Q: What chemical problem does this site on quinone reductase from Escherichia coli O157:H7 pose for a binder?

A: Much of the site is made of loops, where greasy side chains lie close to charged groups and exposed backbone. A binder has to cover the nonpolar parts while replacing the hydrogen bonds that the polar parts make with water. All structures and binding outcomes here are in silico predictions, based on a model's view of the interface rather than on measurement.

Q: The target sequence is: MSEKLQVVTLLGSLRKGSFNGMVARTLPKIAPASMEVNALPSIADIPLYDADVQQEEGFPATVEALAEQIRQADGVVIVTPEYNYSVPGGLKNAIDWLSRLPDQPLAGKPVLIQTSSMGVIGGARCQYHLRQILVFLDAMVMNKPEFMGGVIQNKVDPQTGEVIDQGTLDHLTGQLTAFGEFIQRVKI

The starting design, a 92-residue minibinder, is: SEYARLFTTPEERELYRELLELGSEEEIDEVLRQFIEGDGDDDDVSPEEIALMRKIWDEHKPRLVPFLKRVLEERGVFLTPSMLEQFEFLAR

This is the structural model for those sequences.
Amino acid sequence: MSEKLQVVTLLGSLRKGSFNGMVARTLPKIAPASMEVNALPSIADIPLYDADVQQEEGFPATVEALAEQIRQADGVVIVTPEYNYSVPGGLKNAIDWLSRLPDQPLAGKPVLIQTSSMGVIGGARCQYHLRQILVFLDAMVMNKPEFMGGVIQNKVDPQTGEVIDQGTLDHLTGQLTAFGEFIQRVKI
Amino acid sequence: SEYARLFTTPEERELYRELLELGSEEEIDEVLRQFIEGDGDDDDVSPEEIALMRKIWDEHKPRLVPFLKRVLEERGVFLTPSMLEQFEFLAR
């Protein structure tokens, strides 16, 4: 039996109507045949990181569940908006908790970053901040091709909650294909 | 308005005048804010607002794309080759 790469999506936005949520939900449908894409649990219920909480209570069950799914995956796609020119607070908070785990799950993990926005630069500033954050976590972030989904509201059908623009779908498909090759290259 | 001031050349000012044919100054300024400063997808955007953004974009993107690129560069956004390709794709 051929093995499918197991890829998980980490969604940086919380709201139901999120455009980045629409991008994330599209990925399983366009993923190459060699890849299976599944969503990680929402980060919405992760409490703010507090070292006193960690010391006294340990890790939240939600963080441990997230970490276990990341450990089992061959790669992670972080799909996130840009808030205030940067990484959304909830996503950063999830990363803060993950970074404290023994044998933390992002170390050496192949990571792909996708951002979309209503603006024309498609969340590019968030991507560069996130790349810097992921250096500390020792993640293996794929550099190219990049996906910066600008003017994303023109690329989705709000009724289905999915990406419908063919150019955008081709871009995402190409990026997922490259990510599959990247995962295989770095496995050694 | 703050956004009207961004249109500085005669060609850009004509573009702004044409945008005002599609909506009120308040509506146009909000569309421009989203294209320039839109940093998230957590706004609750009505179908009518999306339709206006689409109409403005589809009718004016050949002039709108270069204008937006200039504004972003003046605000210190470093445009990588991938981001420049994104602008070319958006202009189609």

Each mutant is made from the running best and compared with it. What does mutating binder Leu72 to Tyr do?

A: It is predicted to be neutral, so it is not kept. Leu72, in helix 4, rests against target Ile121. The larger ring also reaches target Val120, with no evident benefit.

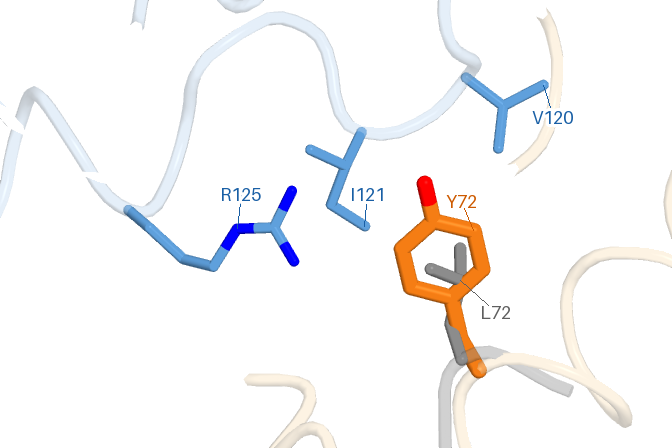
Leu72 to Tyr beside target Val120, Ile121 and Arg125, with the old side chain gray, the new one orange and target residues blue. Throughout, dashed lines are the polar contacts of just the one model drawn; the text goes by what most predictions agree on, which may be fewer bonds.

Q: What about Val45 to Leu with Phe89 to Leu?

A: Predicted affinity is unchanged, and neither is kept. Loop position 45 meets target Met118 with either side chain. In helix 5, position 89 leaves target Gly167 and only grazes His171.

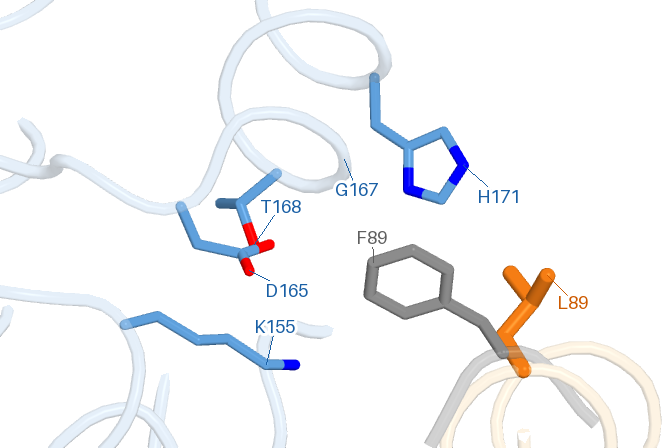
Phe89 to Leu, near target Gly167, Thr168 and His171.

Q: And Gly40 to Gln, His60 to Asn and Leu68 to Phe together?

A: Predicted binding is about the same, so the start remains the running best. Gln40 trades a backbone hydrogen bond to target Glu82 for contact with Glu82, Tyr83 and Ser117. Phe68 settles against target Val120, which leucine only brushes. Position 60 has no steady target contact either way.

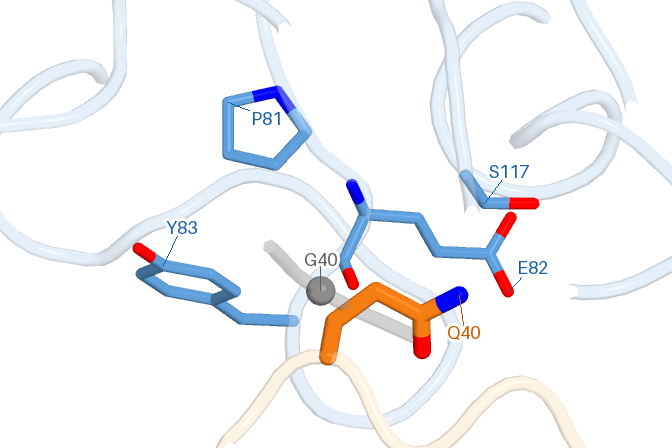
Gly40 to Gln, with target Pro81, Glu82, Tyr83 and Ser117.

Q: How do Glu27 to Gln, Met53 to Gln and Phe89 to Arg fare?

A: The set is predicted to be neutral and is dropped. Gln53 keeps methionine's contact with target Gln153 and adds hydrogen bonds to it and Asn154, perhaps only repaying the cost of shedding water. Position 89 shifts from target Gly167 to His171, while 27 stays off the interface.

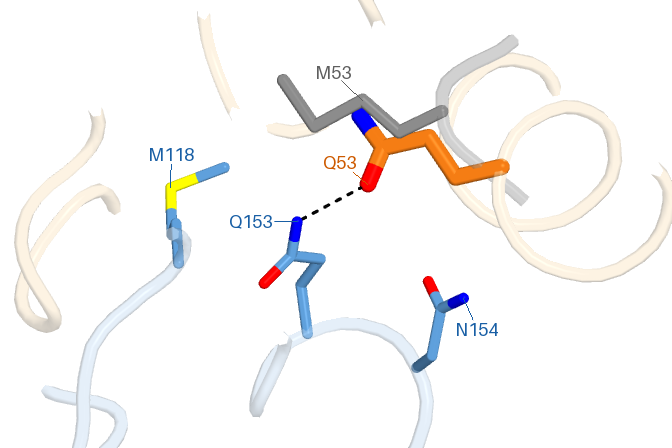
Met53 to Gln, beside target Met118, Gln153 and Asn154.

Q: What happens with Ser82 to Tyr?

A: Predicted affinity holds level, and serine stays. This helix 5 serine hydrogen-bonds to target Glu146, whereas tyrosine lies against Glu146 and Met148 and bonds to their backbone. Meanwhile, the binder's acidic loop, residues 39 to 43, gains some polar contacts and loses others.

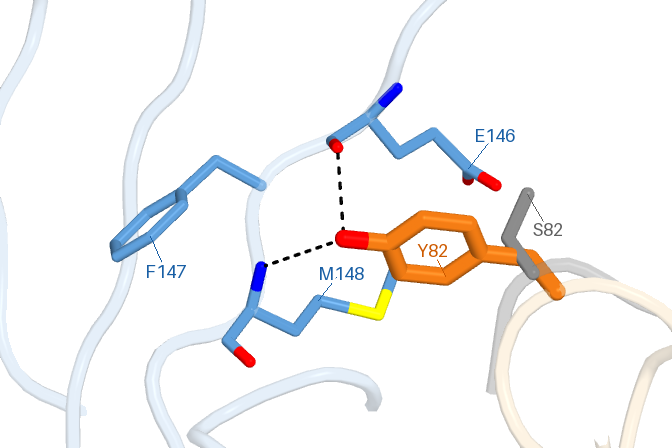
Ser82 to Tyr, with target Glu146, Phe147 and Met148.

Q: What of Asp41 to Lys, Val45 to Tyr and Leu68 to Met?

A: Together they are predicted to be neutral, and none is kept. Asp41 hydrogen-bonds to target Ser18 and the backbone of Phe19 and Asn20, while lysine turns to target Tyr83 and Asn84. Tolerance of a charge reversal suggests an adaptable loop. Tyr45 still meets target Met118, and Met68 leans on target Val120.

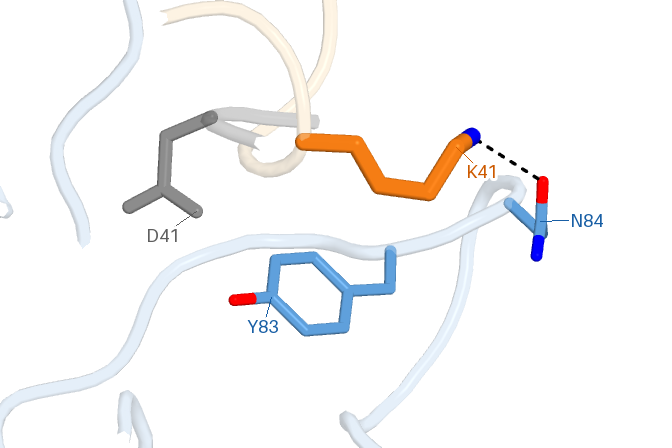
Asp41 to Lys near target Tyr83 and Asn84, with the old binder overlaid on the new pose.

Q: And Asp42 to Glu, Met53 to Gln and Phe89 to Ala?

A: Predicted binding hardly moves, so the running best stands. Position 42 switches from target Tyr83 to Arg15 and Met118, and position 53 from target Gln153 to a hydrogen bond with Asn154. Ala89 loses touch with the target, suggesting that the ring there is dispensable.

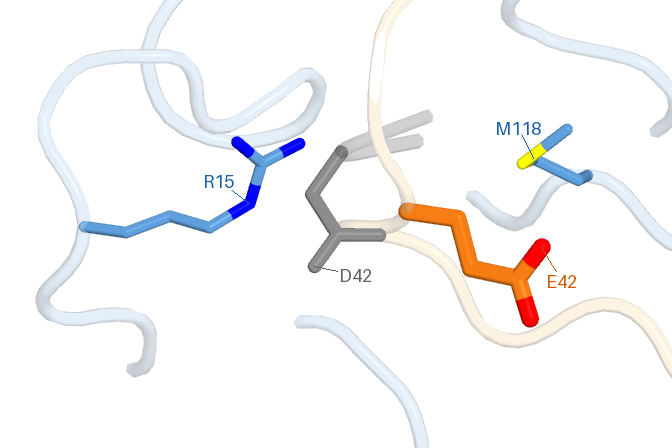
Asp42 to Glu near target Arg15 and Met118, with the old binder overlaid on the new pose.

Q: What does Met83 to Gln do alone?

A: It is predicted to be neutral and is set aside. Methionine, in helix 5, contacts target Ile121, Ala124 and Tyr128, while the more polar glutamine retains only Ala124. The contacts do not explain why this costs so little.

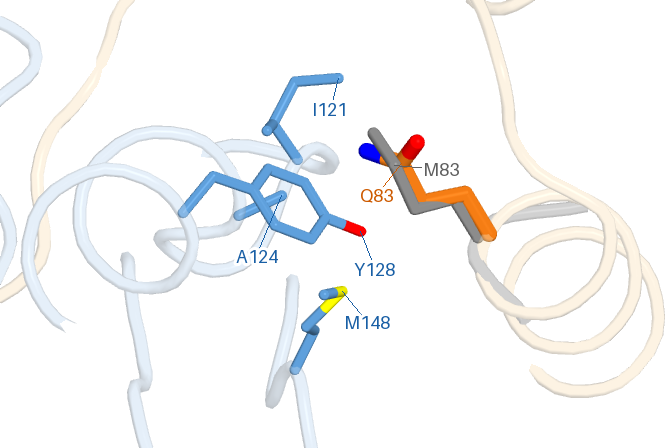
Met83 to Gln, among target Ile121, Ala124, Tyr128 and Met148.

Q: How about Gly40 to Gln with Leu79 to Gln?

A: Predicted affinity rises, and this mutant becomes the running best. Position 40 loses its backbone bond to target Glu82 and just skims Met118, while loop position 79 loses a faint contact with target Ile121. Elsewhere, binder Phe35 gains packing against target Val120, and binder Ile50 against target Gln153. The benefit may therefore be indirect, and neither mutation can take sole credit.

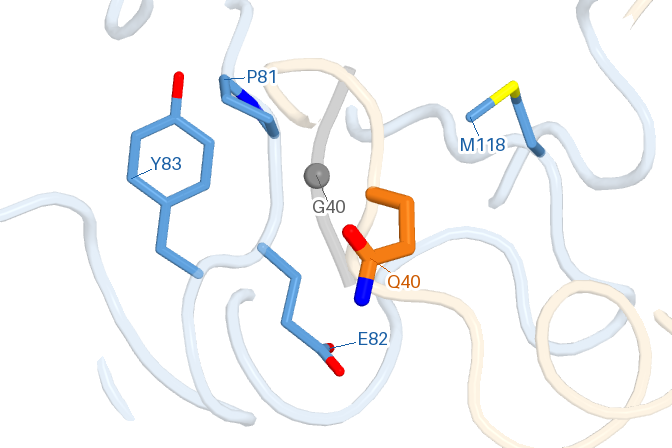
Gly40 to Gln, with target Pro81, Glu82, Tyr83 and Met118.

Q: On that background, what do Gln34 to Glu and Asp41 to Phe do?

A: They leave predicted binding much as it is and are not kept. Glu34, in helix 3, firms up a marginal contact with target Met118. Asp41 has no steady partner in this running best, and phenylalanine finds target Tyr83 and Asn84.

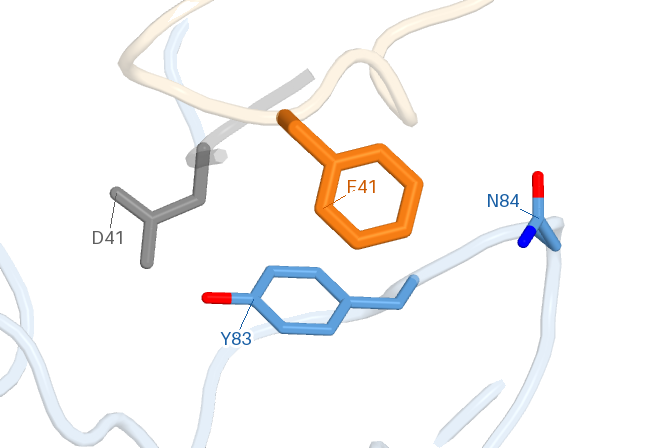
Asp41 to Phe near target Tyr83 and Asn84, with the old binder overlaid on the new pose.

Q: And Glu21 to Arg?

A: The reversal is predicted to be neutral, so glutamate stays. Neither side chain at this helix 2 position makes lasting contact with the target, which probably explains the indifference.

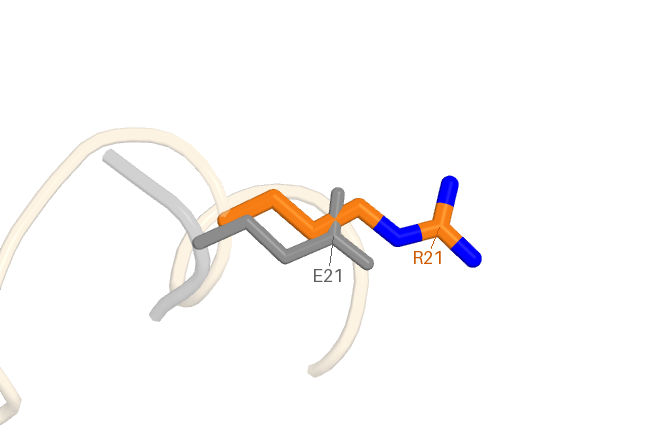
Glu21 to Arg, with no target residue close enough to draw.

Q: What comes of Asp39 to Leu, Asp42 to Tyr and Met53 to Ser?

A: Predicted affinity is steady, and all three are dropped. Leu39 exchanges a hydrogen bond to the backbone of target Asn84 for contact with Tyr85 and Ile121. Position 42 remains peripheral. Ser53 gives up target Met118 and hydrogen-bonds to Asn154, so gains and losses may cancel.

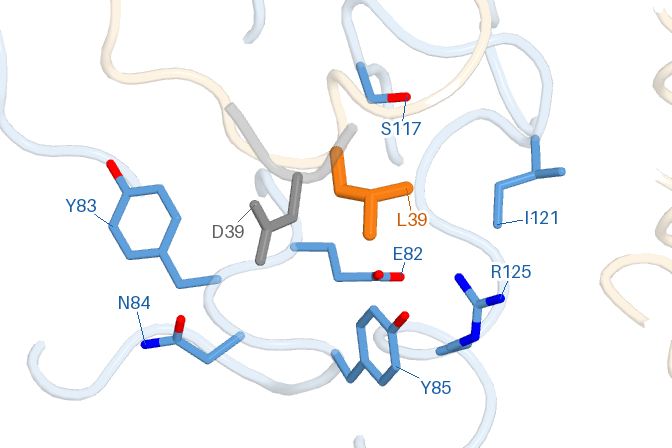
Asp39 to Leu, with target residues including Asn84, Tyr85 and Ile121.

Q: What about Glu37 to Met with Phe89 to Asn?

A: Predicted binding is no different, and neither is kept. Position 37 only brushes target Tyr85 in both forms. Asn89 loses the ring's contact with target His171, again suggesting that this position contributes little.

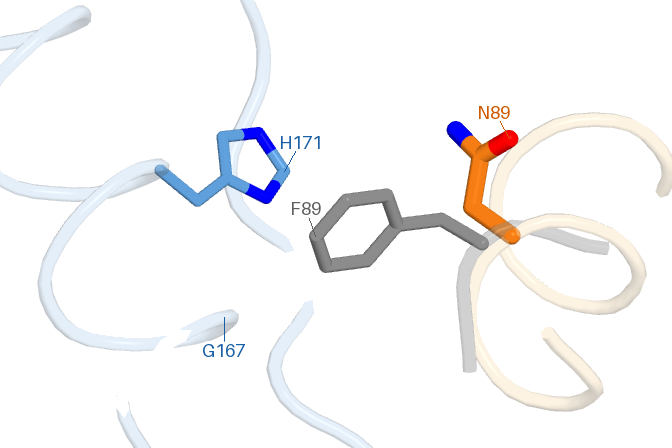
Phe89 to Asn, near target Gly167 and His171.

Q: What does Leu68 to Phe do by itself?

A: Predicted binding is stronger, making this the running best. From helix 4, leucine scarcely reaches target Val120, whereas the ring sits against it, plausibly burying more nonpolar surface. Binder Trp57 loses its own contact with that valine. Both Phe68 and Met68 reach it in the earlier neutral combinations, so the benefit seems to depend on the surrounding sequence.

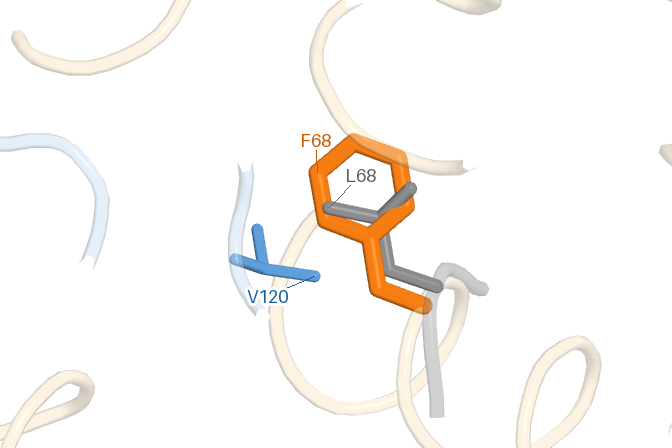
Leu68 to Phe, beside target Val120.

Q: And Asp29 to Glu with Phe35 to Leu?

A: Predicted affinity falls, so the pair is rejected. Position 29 stays off the interface. Leu35, in helix 3, keeps the backbone hydrogen bond to target Val120 and the contacts with Val120 and Val151. The smaller side chain may fill that space less well, although its effect is not isolated.

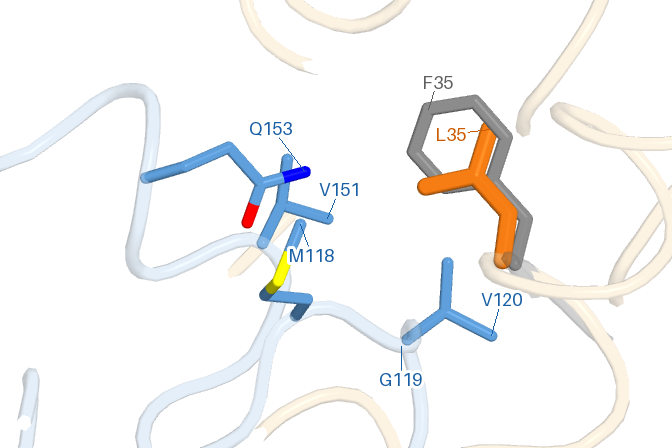
Phe35 to Leu, with target residues including Val120 and Val151.

Q: How do Glu49 to Val, Glu59 to Arg and His60 to Asn fare?

A: They are predicted to be slightly beneficial, and all three join the running best. None of these helix 4 positions has a steady target contact before or after, so the contacts leave the small gain unexplained.

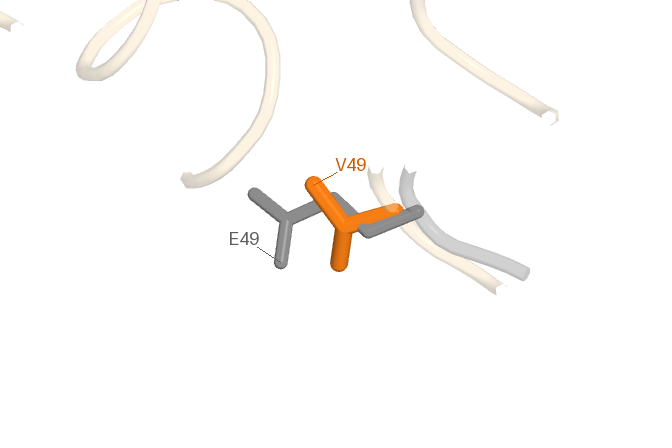
Glu49 to Val, with no target residue close enough to draw.

Q: What happens with Ile50 to Met, Trp57 to His and Met83 to Phe?

A: Predicted binding is far weaker, and the set is discarded. Met50 retains target Met118 and Gln153. His57 still touches target Val151 but hydrogen-bonds to Asn154, where tryptophan lies against it. Phe83 keeps target Ala124, loses Tyr128 and gains Ile121, Met148 and a backbone bond to Glu146. A smaller ring at 57 or a rigid one at 83 could spoil the fit, but the effects cannot be separated.

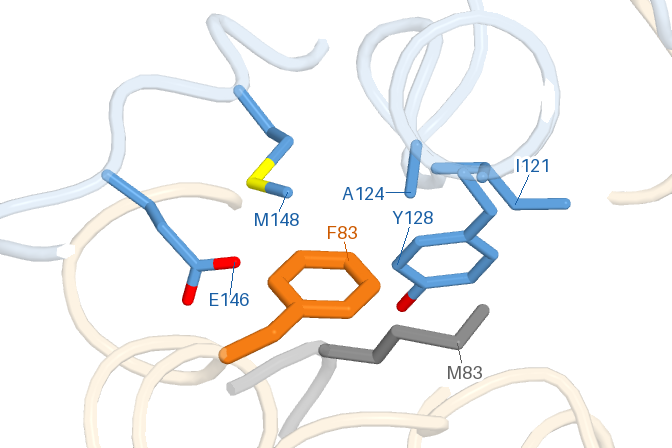
Met83 to Phe, among target Ile121, Ala124, Tyr128, Glu146 and Met148.

Q: And Phe78 to Val with Ser82 to Lys?

A: The pair is predicted to be strongly deleterious and is not kept. Lys82 replaces serine's hydrogen bond to target Glu146 with a salt bridge, while binder Thr80 loses its hydrogen bond to target Tyr128. Loop position 78 only grazes target Ile121 either way. Lysine may be costly to accommodate, or Phe78 may support the binder's own shape.

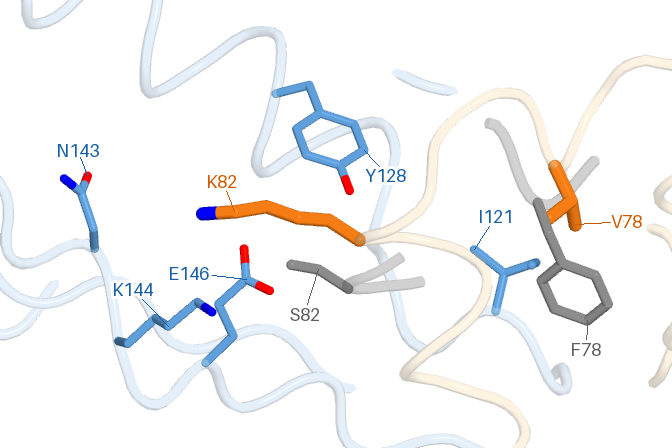
Ser82 to Lys and Phe78 to Val, with target residues including Ile121, Tyr128 and Glu146.

Q: Which design is best overall?

A: It is the one carrying Gly40 to Gln, Glu49 to Val, Glu59 to Arg, His60 to Asn, Leu68 to Phe and Leu79 to Gln. Its predicted binding is far stronger than that of the start, and its interface is modelled with confidence.

Its sequence is: SEYARLFTTPEERELYRELLELGSEEEIDEVLRQFIEGDQDDDDVSPEVIALMRKIWDRNKPRLVPFFKRVLEERGVFQTPSMLEQFEFLAR

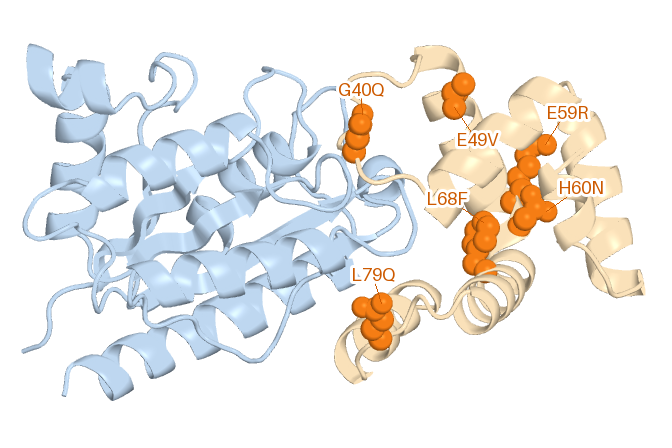
The whole final complex, with the target pale blue, the binder pale orange and side chains that differ from the start as orange spheres.

Q: So what does this target want from a binder?

A: The predictions favor hydrophobic cover over target Val120, Ile121 and Val151. Binder Phe35, Phe68, Phe87 and Leu90 surround the first, Leu72 and Val77 cover the second, and Trp57 helps cover the third. Only Phe68 shows a predicted gain as a single mutation. Nearby, binder Val45, Ile50 and Met53 offer nonpolar side chains to target Met118.

Around that patch, the favored design uses neutral hydrogen-bonding groups: binder Thr80 for target Tyr128, Ser82 for target Glu146, and Gln86 for the backbone of target Glu146 and Met148. Binder Asp42 and Asp43 form salt bridges with target Arg15, though this loop tolerates varied substitutions, as does position 89.

The predictions argue for keeping aromatic bulk at binder positions 35, 57 and 78, and for avoiding Phe83 and Lys82, with the caution that each warning comes from combined mutations. They give little reason to add a hydrogen bond or salt bridge for its own sake.